# Designing a minibinder against an Adlercreutzia leucine-rich repeat protein

The target is a leucine-rich repeat domain-containing protein from Adlercreutzia.

Target sequence, possibly a single domain: MTLYKPSFGAERPKVITIPREFTGIADRAFEGWTSLQKVILPKGIEYIGHNAFNGCSSLQSVDIPKSVKEIGDWAFKECCSLRSVVIPEGVKKYPGLRSRGASTFDR

Starting binder: MYEVRKILESLIKDVEKHDSPISKKVLKVWKDVLDAINKDPNVDKKKVYDDLENLLDEIRADAKKPGPKGAVFEWIFNTYQLVQVVQEKMQ

The predicted pose of the binder on its target:
């Protein structure tokens, strides 16, 4: 099941853990979540949509499970606090996916 | 529990728009937890956790039924986040 733009109003949590029912994060699902500091992805997650975390300016860490096969364009665009992220081998990157924080040491 | 209260105040408005048996259970449990927190900031965190975990189990069971599931999966996500926040505050 794909997680689409969750509704949390103005008081969004700083740490989220995605439930095991979800195998994908839809395009722009967490776009603009400026307070989000950490996201914990379920072991069965298969894809992260385009712009999924675009503008998560406080996001400090993401552990991307080996189950992830696709990461959309600009998934971590404007994640200005993200120091590094490890991309599992074999993940397909779409053309135009370029974030200085989307590799092991780009930020 | 201030963070939990603020999250609940926002979420309850959206659930009130639905009129299904499971949406009514979600609404009742979320409102009961909110009322308990408002009444006593030193609310029993274990009871809140247990009530939210029981609700999550009920929503998950409903999600296995045939039919459209968009709102039900959103309520799984929201209730699961509430459980995690409460659990963190219990240490």
């Amino acid at each position: 099941m794909t997680l689409y733009k969750p509704s949390f109003g103005a008081e969004r949590p700083k740490v989220i853990t995605i439930p095991r029912e979800f195998t994908g994060i839809a395009d722009r699902a967490f776009e603009g979540w400026t307070s989000l500091q950490k996201v914990i992805l379920p072991k069965g997650i298969e894809y992260i949509g385009h712009n999924a975390f675009n503008g998560c300016s406080s996001l400090q860490s993401v552990d991307i499970p080996k189950s992830v096969k696709e990461i959309g364009d600009w998934a971590f665009k404007e994640c200005c606090s993200l120091r590094s992220v490890v991309i599992p081998e074999g993940v397909k990157k779409y053309p135009g996916l370029r974030s200085r924080g989307a590799s092991t040491f780009d930020r | 529990m201030y963070e939990v209260r603020k999250i609940l105040e926002s979420l309850i408005k959206d659930v009130e728009k639905h009129d299904s048996p499971i949406s009514k259970k979600v609404l009742k449990v979320w409102k009961d937890v909110l009322d308990a927190i408002n009444k006593d900031p030193n609310v029993d965190k274990k009871k809140v956790y247990d009530d939210l975990e029981n609700l999550l189990d009920e929503i998950r069971a409903d999600a296995k039924k045939p039919g459209p599931k968009g709102a039900v999966f959103e309520w799984i996500f929201n209730t699961y986040q509430l459980v995690q926040v409460v659990q963190e505050k219990m240490q």

All structures and binding outcomes here are computed predictions, not measurements.

1. Assessing F73L, the model predicts a binder that performs like the incumbent, which for now is the starting design. On binder helix 4, F73 rests against target M1, E21 and F22. Leucine keeps the hydrophobic partners M1 and F22 and gives up E21, so an aromatic ring appears dispensable here. F73 stays.

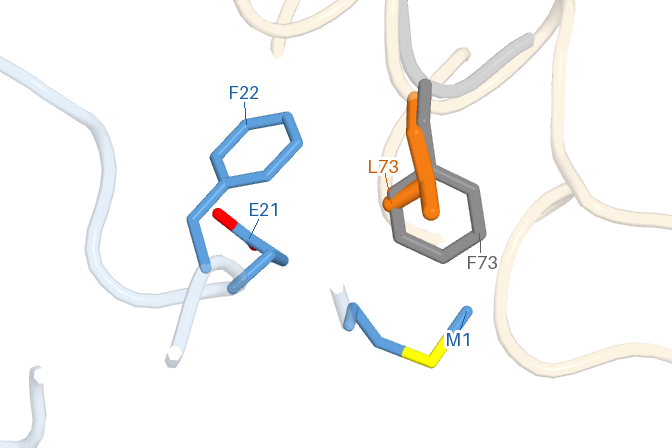
F73L beside target M1, E21 and F22, with the old side chain in gray, the new one in orange and target residues in blue. Dashes in these pictures mark polar contacts in a single prediction; only those that persist from model to model count as bonds in the text.

2. Our model suggests that G70R enhances recognition of the target. The glycine on helix 4 has no lasting target contact, whereas arginine reaches target Y4. Its long side chain can cover an aromatic surface, and arginine also suits a helix better than glycine does; either effect could contribute. This design becomes the incumbent.

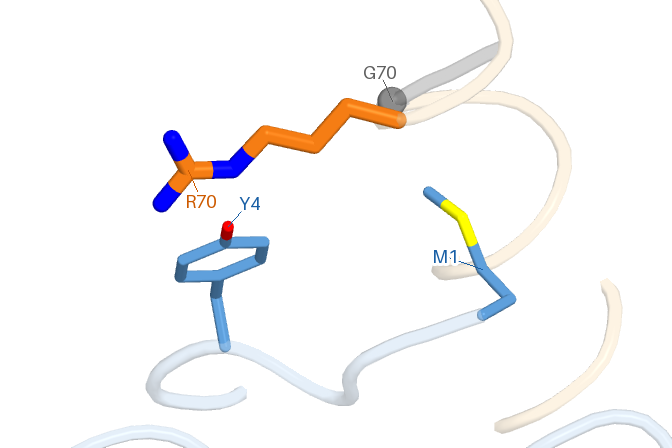
G70R with target M1 and Y4.

3. For K46Q, predicted affinity is essentially unaltered. Neither lysine nor glutamine at this helix 3 position engages the target consistently, which probably explains why removing the charge matters so little. The edit is not kept.

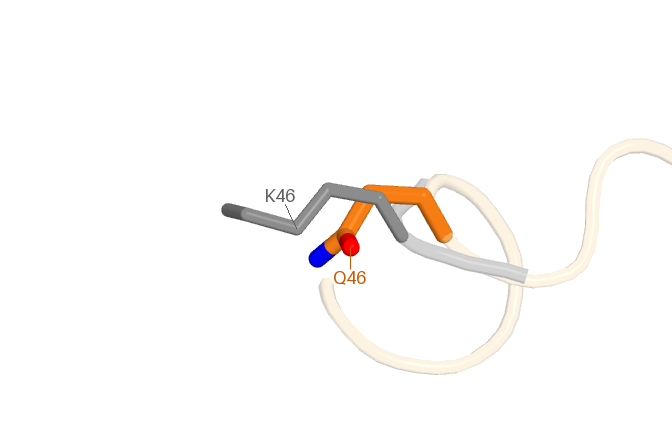
K46Q, with no target residue near enough to show.

4. With E3L, the binder is predicted to outperform the incumbent. Glutamate at this spot on helix 1 has no steady partner, while leucine lies against target E11 and R12. It plausibly covers their aliphatic portions while removing a negative charge near target E11. Contacts also appear elsewhere: binder I7 meets target P13, binder N78 meets target F8, and binder S10 hydrogen-bonds to the backbone of target S7. The benefit may therefore extend beyond the leucine itself. E3L is carried forward with G70R.

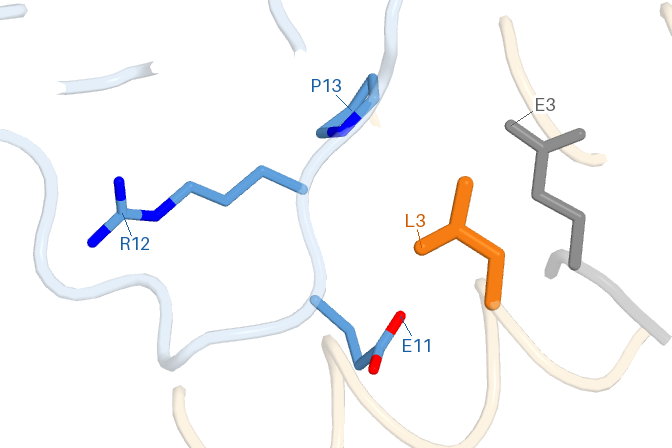
E3L with target E11, R12 and P13.

5. The model suggests that F77V severely hinders recognition. From helix 4, F77 nestles among target L3, P6, F8, I16, P19, F22 and F30, a broad hydrophobic patch. With valine, the model cannot place the binder reliably. A short, branched side chain probably leaves much of the ring's space unfilled. The incumbent keeps F77.

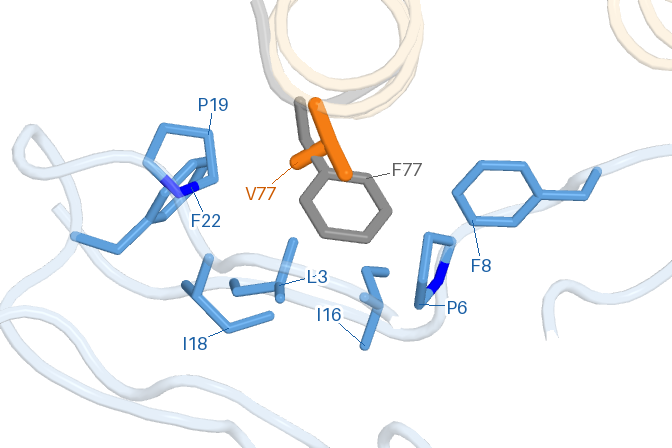
F77V among target L3, P6, F8, I16, I18, P19 and F22.

6. For D14E, computed affinity is about the same. D14 on helix 1 touches target S7 and hydrogen-bonds to it. Glutamate carries the same charge on a longer arm and only grazes that serine, suggesting that the hydrogen bond adds little overall. D14 remains.

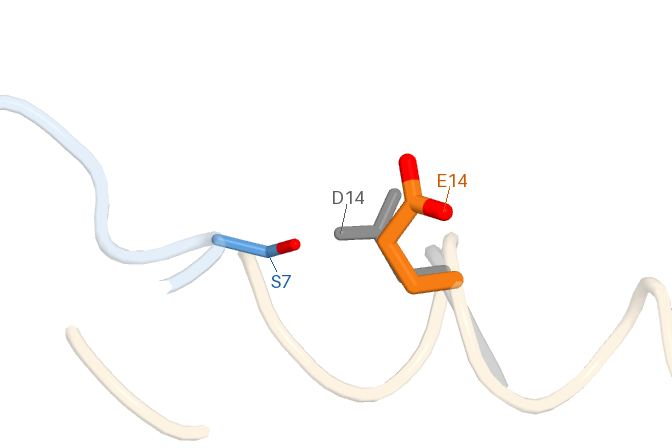
D14E beside target S7.

7. Assessing K6H gives a design predicted to match the incumbent. Lysine and histidine at this helix 1 position both sit against target E11, so a full positive charge seems unnecessary. Binder N78 loses its contact with target F8, at no evident net cost. The edit is not adopted.

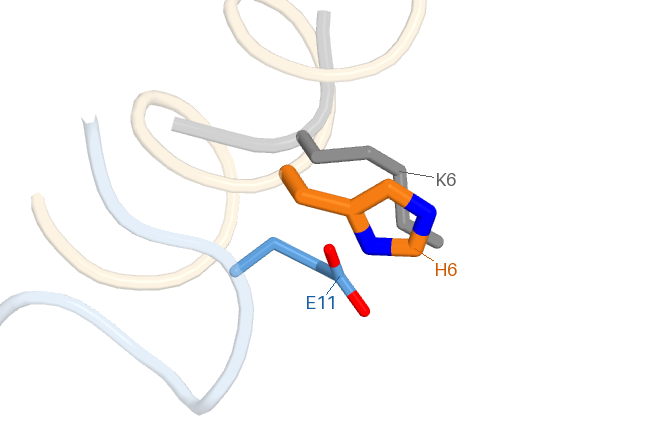
K6H beside target E11.

8. Our model suggests that D14Q has little effect on recognition. Glutamine still leans on target S7 but lacks aspartate's charge and its hydrogen bond. Polar groups must shed water to pair up, which may be why losing that bond costs so little. The incumbent stands.

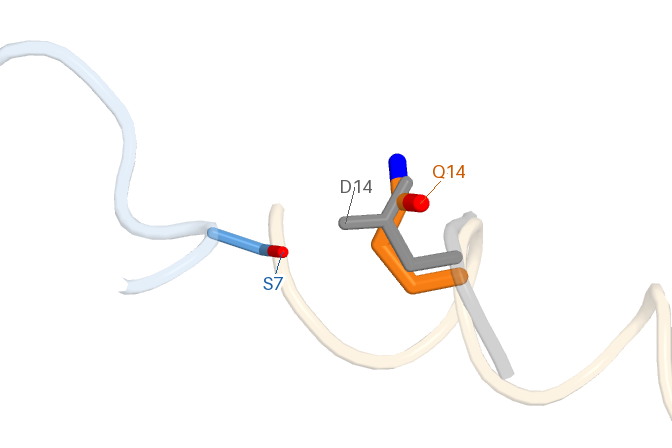
D14Q with target S7.

9. For D14S, expected affinity is effectively unchanged. The small serine makes only glancing contact with target S7 in place of aspartate's hydrogen bond. Longer, neutral and shorter polar replacements all fare alike, so binder position 14 looks permissive. Aspartate is retained.

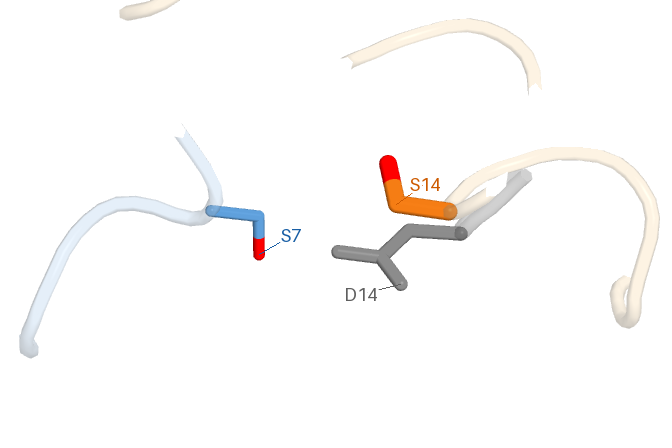
D14S next to target S7.

10. With I76R, the binder is predicted to fall far below the incumbent. I76 on helix 4 fits against target P19 and E21, and the arginine variant yields no dependable bound arrangement. Although arginine could in principle pair with that glutamate, the likelier need is a compact nonpolar surface against the proline ring. I76 stays.

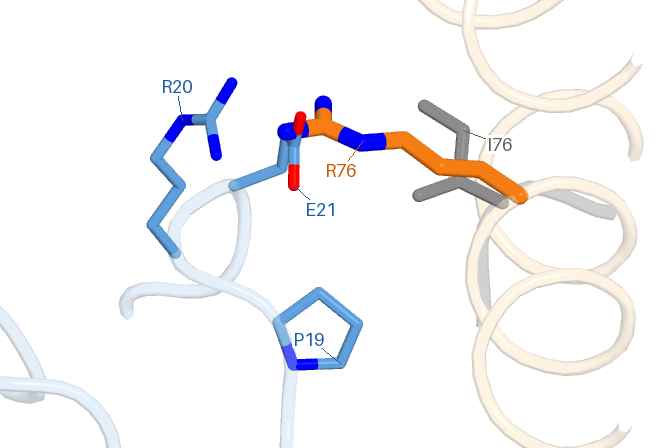
I76R laid onto the earlier design's pose, with target P19, R20 and E21.

11. The model suggests that L11V improves recognition. On binder helix 1, leucine contacts target S7 and F8, while valine keeps only F8. Elsewhere, binder L3 gains target P13, and binder S10 loses its hydrogen bond to the backbone of target S7. The smaller side chain may let the helix settle differently, though this exchange of contacts does not clearly explain the gain. L11V joins E3L and G70R in the incumbent.

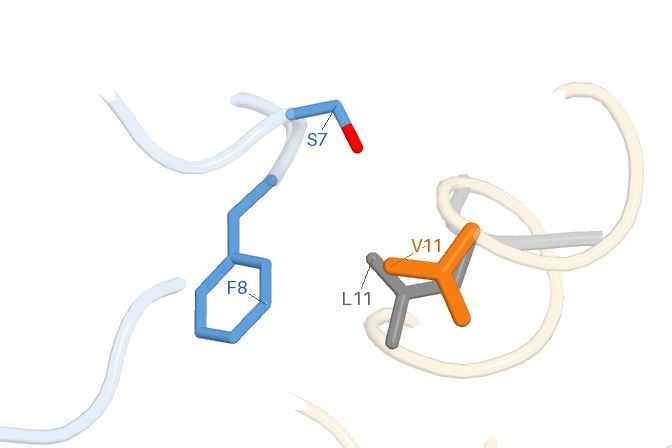
L11V with target S7 and F8.

12. For Y80S, predicted affinity is heavily compromised. Y80 on helix 4 covers target T17 and P19, and with serine the model finds no convincing way to seat the binder. Aromatic rings stack well on proline, and serine is presumably too small to replace that surface, even though it also has a hydroxyl. Y80 is kept.

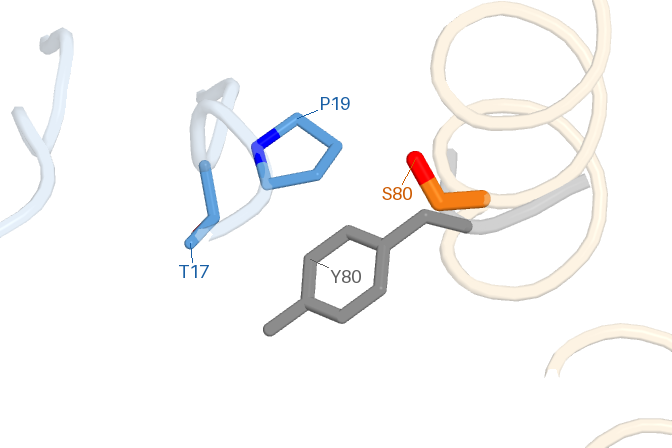
Y80S with target T17 and P19.

13. Assessing F73W, the model predicts a binder that underperforms the incumbent. Tryptophan retains target M1 and F22 and loses E21. Leucine does the same without a penalty, so the missing contact does not explain the result. The bulkier indole may simply fit less comfortably. The edit is dropped.

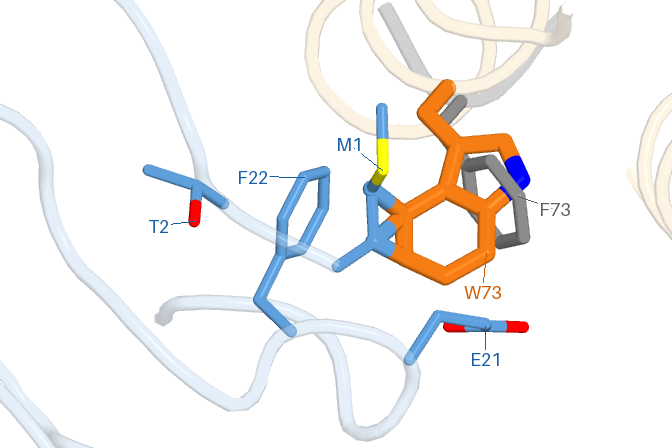
F73W with target M1, T2, E21 and F22.

14. Our model suggests that R60E greatly impairs recognition. R60 on helix 3 lies against target E21 and forms a salt bridge with it, despite the like charge of target R20 nearby. The glutamate variant has no trustworthy modelled complex. Reversing the charge probably turns attraction to E21 into repulsion, and any pull toward R20 seems not to compensate. R60 remains.

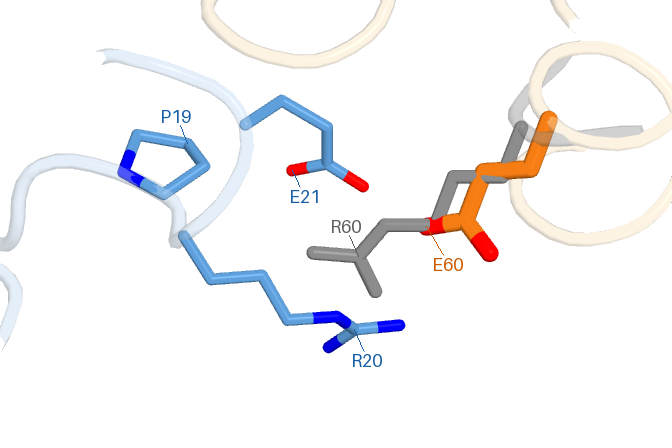
R60E superimposed on the earlier design's pose, with target P19, R20 and E21.

15. For K89A, modelled affinity is roughly unaltered. This position is near the end of helix 4, where neither lysine nor alanine makes a persistent target contact, so there appears to be little to gain or lose. The incumbent is unchanged.

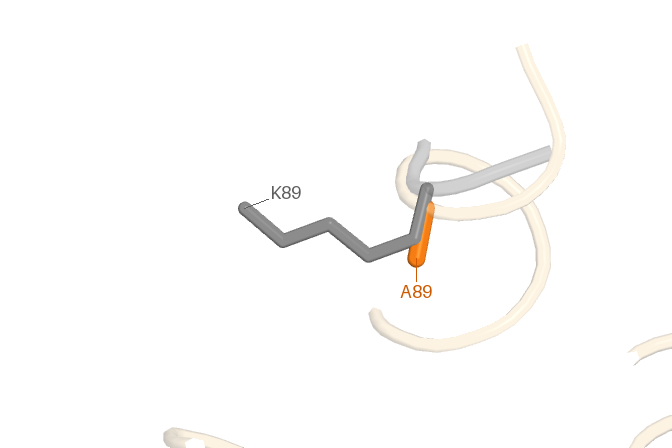
K89A, with no target residue close enough to draw.

16. With F77Y, the binder is expected to perform far worse than the incumbent. Phenylalanine occupies the hydrophobic patch that includes target F8, I16 and P19, and adding just a hydroxyl leaves the binder's placement uncertain. That group may crowd the site or be buried without a hydrogen-bond partner. Together with F77V, this points to a site selective for both shape and nonpolar character. F77 stays.

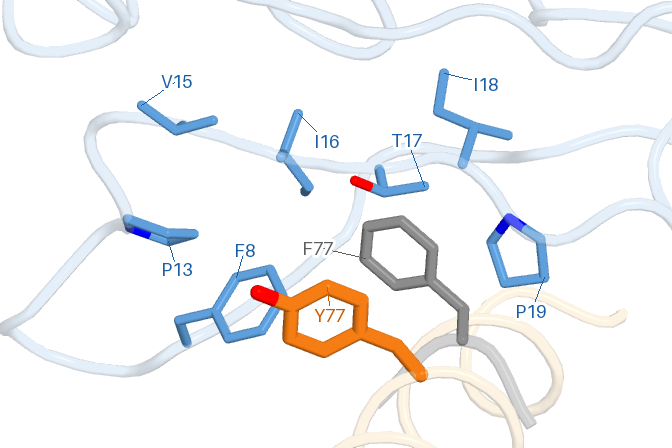
F77Y among target F8, P13, V15, I16, T17, I18 and P19.

17. The model suggests that F73Y leaves recognition much as it is. Tyrosine preserves phenylalanine's contacts with target M1, E21 and F22. Binder position 73 thus accepts the hydroxyl that position 77 does not, perhaps because its surroundings are partly polar. The incumbent keeps F73.

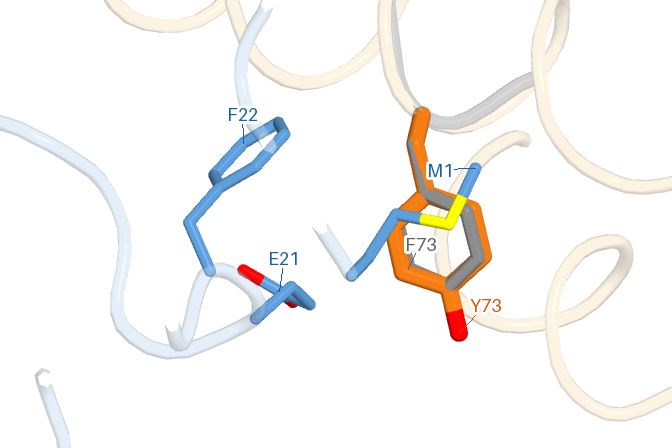
F73Y with target M1, E21 and F22.

The best design overall carries E3L, L11V and G70R. It is predicted to bind far better than the start, with a confidently modelled interface.

Final binder: MYLVRKILESVIKDVEKHDSPISKKVLKVWKDVLDAINKDPNVDKKKVYDDLENLLDEIRADAKKPGPKRAVFEWIFNTYQLVQVVQEKMQ

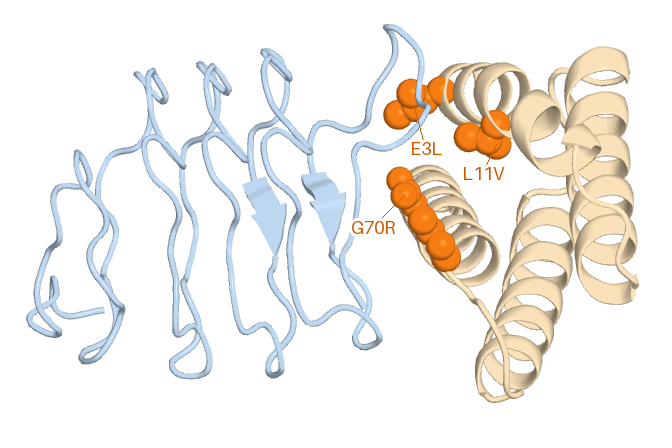
The whole final complex, with the target in pale blue, the binder in pale orange and the side chains changed by E3L, L11V and G70R as orange spheres.

For this target, the predictions favor an interface built around binder helix 4. They call for phenylalanine at 77 in the target's hydrophobic patch, a nonpolar residue such as isoleucine at 76, and a broad ring such as tyrosine at 80, the last two both against target P19. On helix 3, they favor arginine at 60 opposite target E21. Binder Q81 also hydrogen-bonds to the backbone of target T17, though no edit tests its importance.

Around that core, predicted binding benefits from leucine at binder position 3 against target E11, R12 and P13, valine at 11 against target F8, and arginine at 70 against target Y4. Binder position 73 accepts phenylalanine, leucine or tyrosine, while 6, 14, 46 and 89 are indifferent to the replacements tried. The predictions argue against tryptophan at 73, and much more strongly against valine or tyrosine at 77, serine at 80, arginine at 76 and a charge reversal at 60.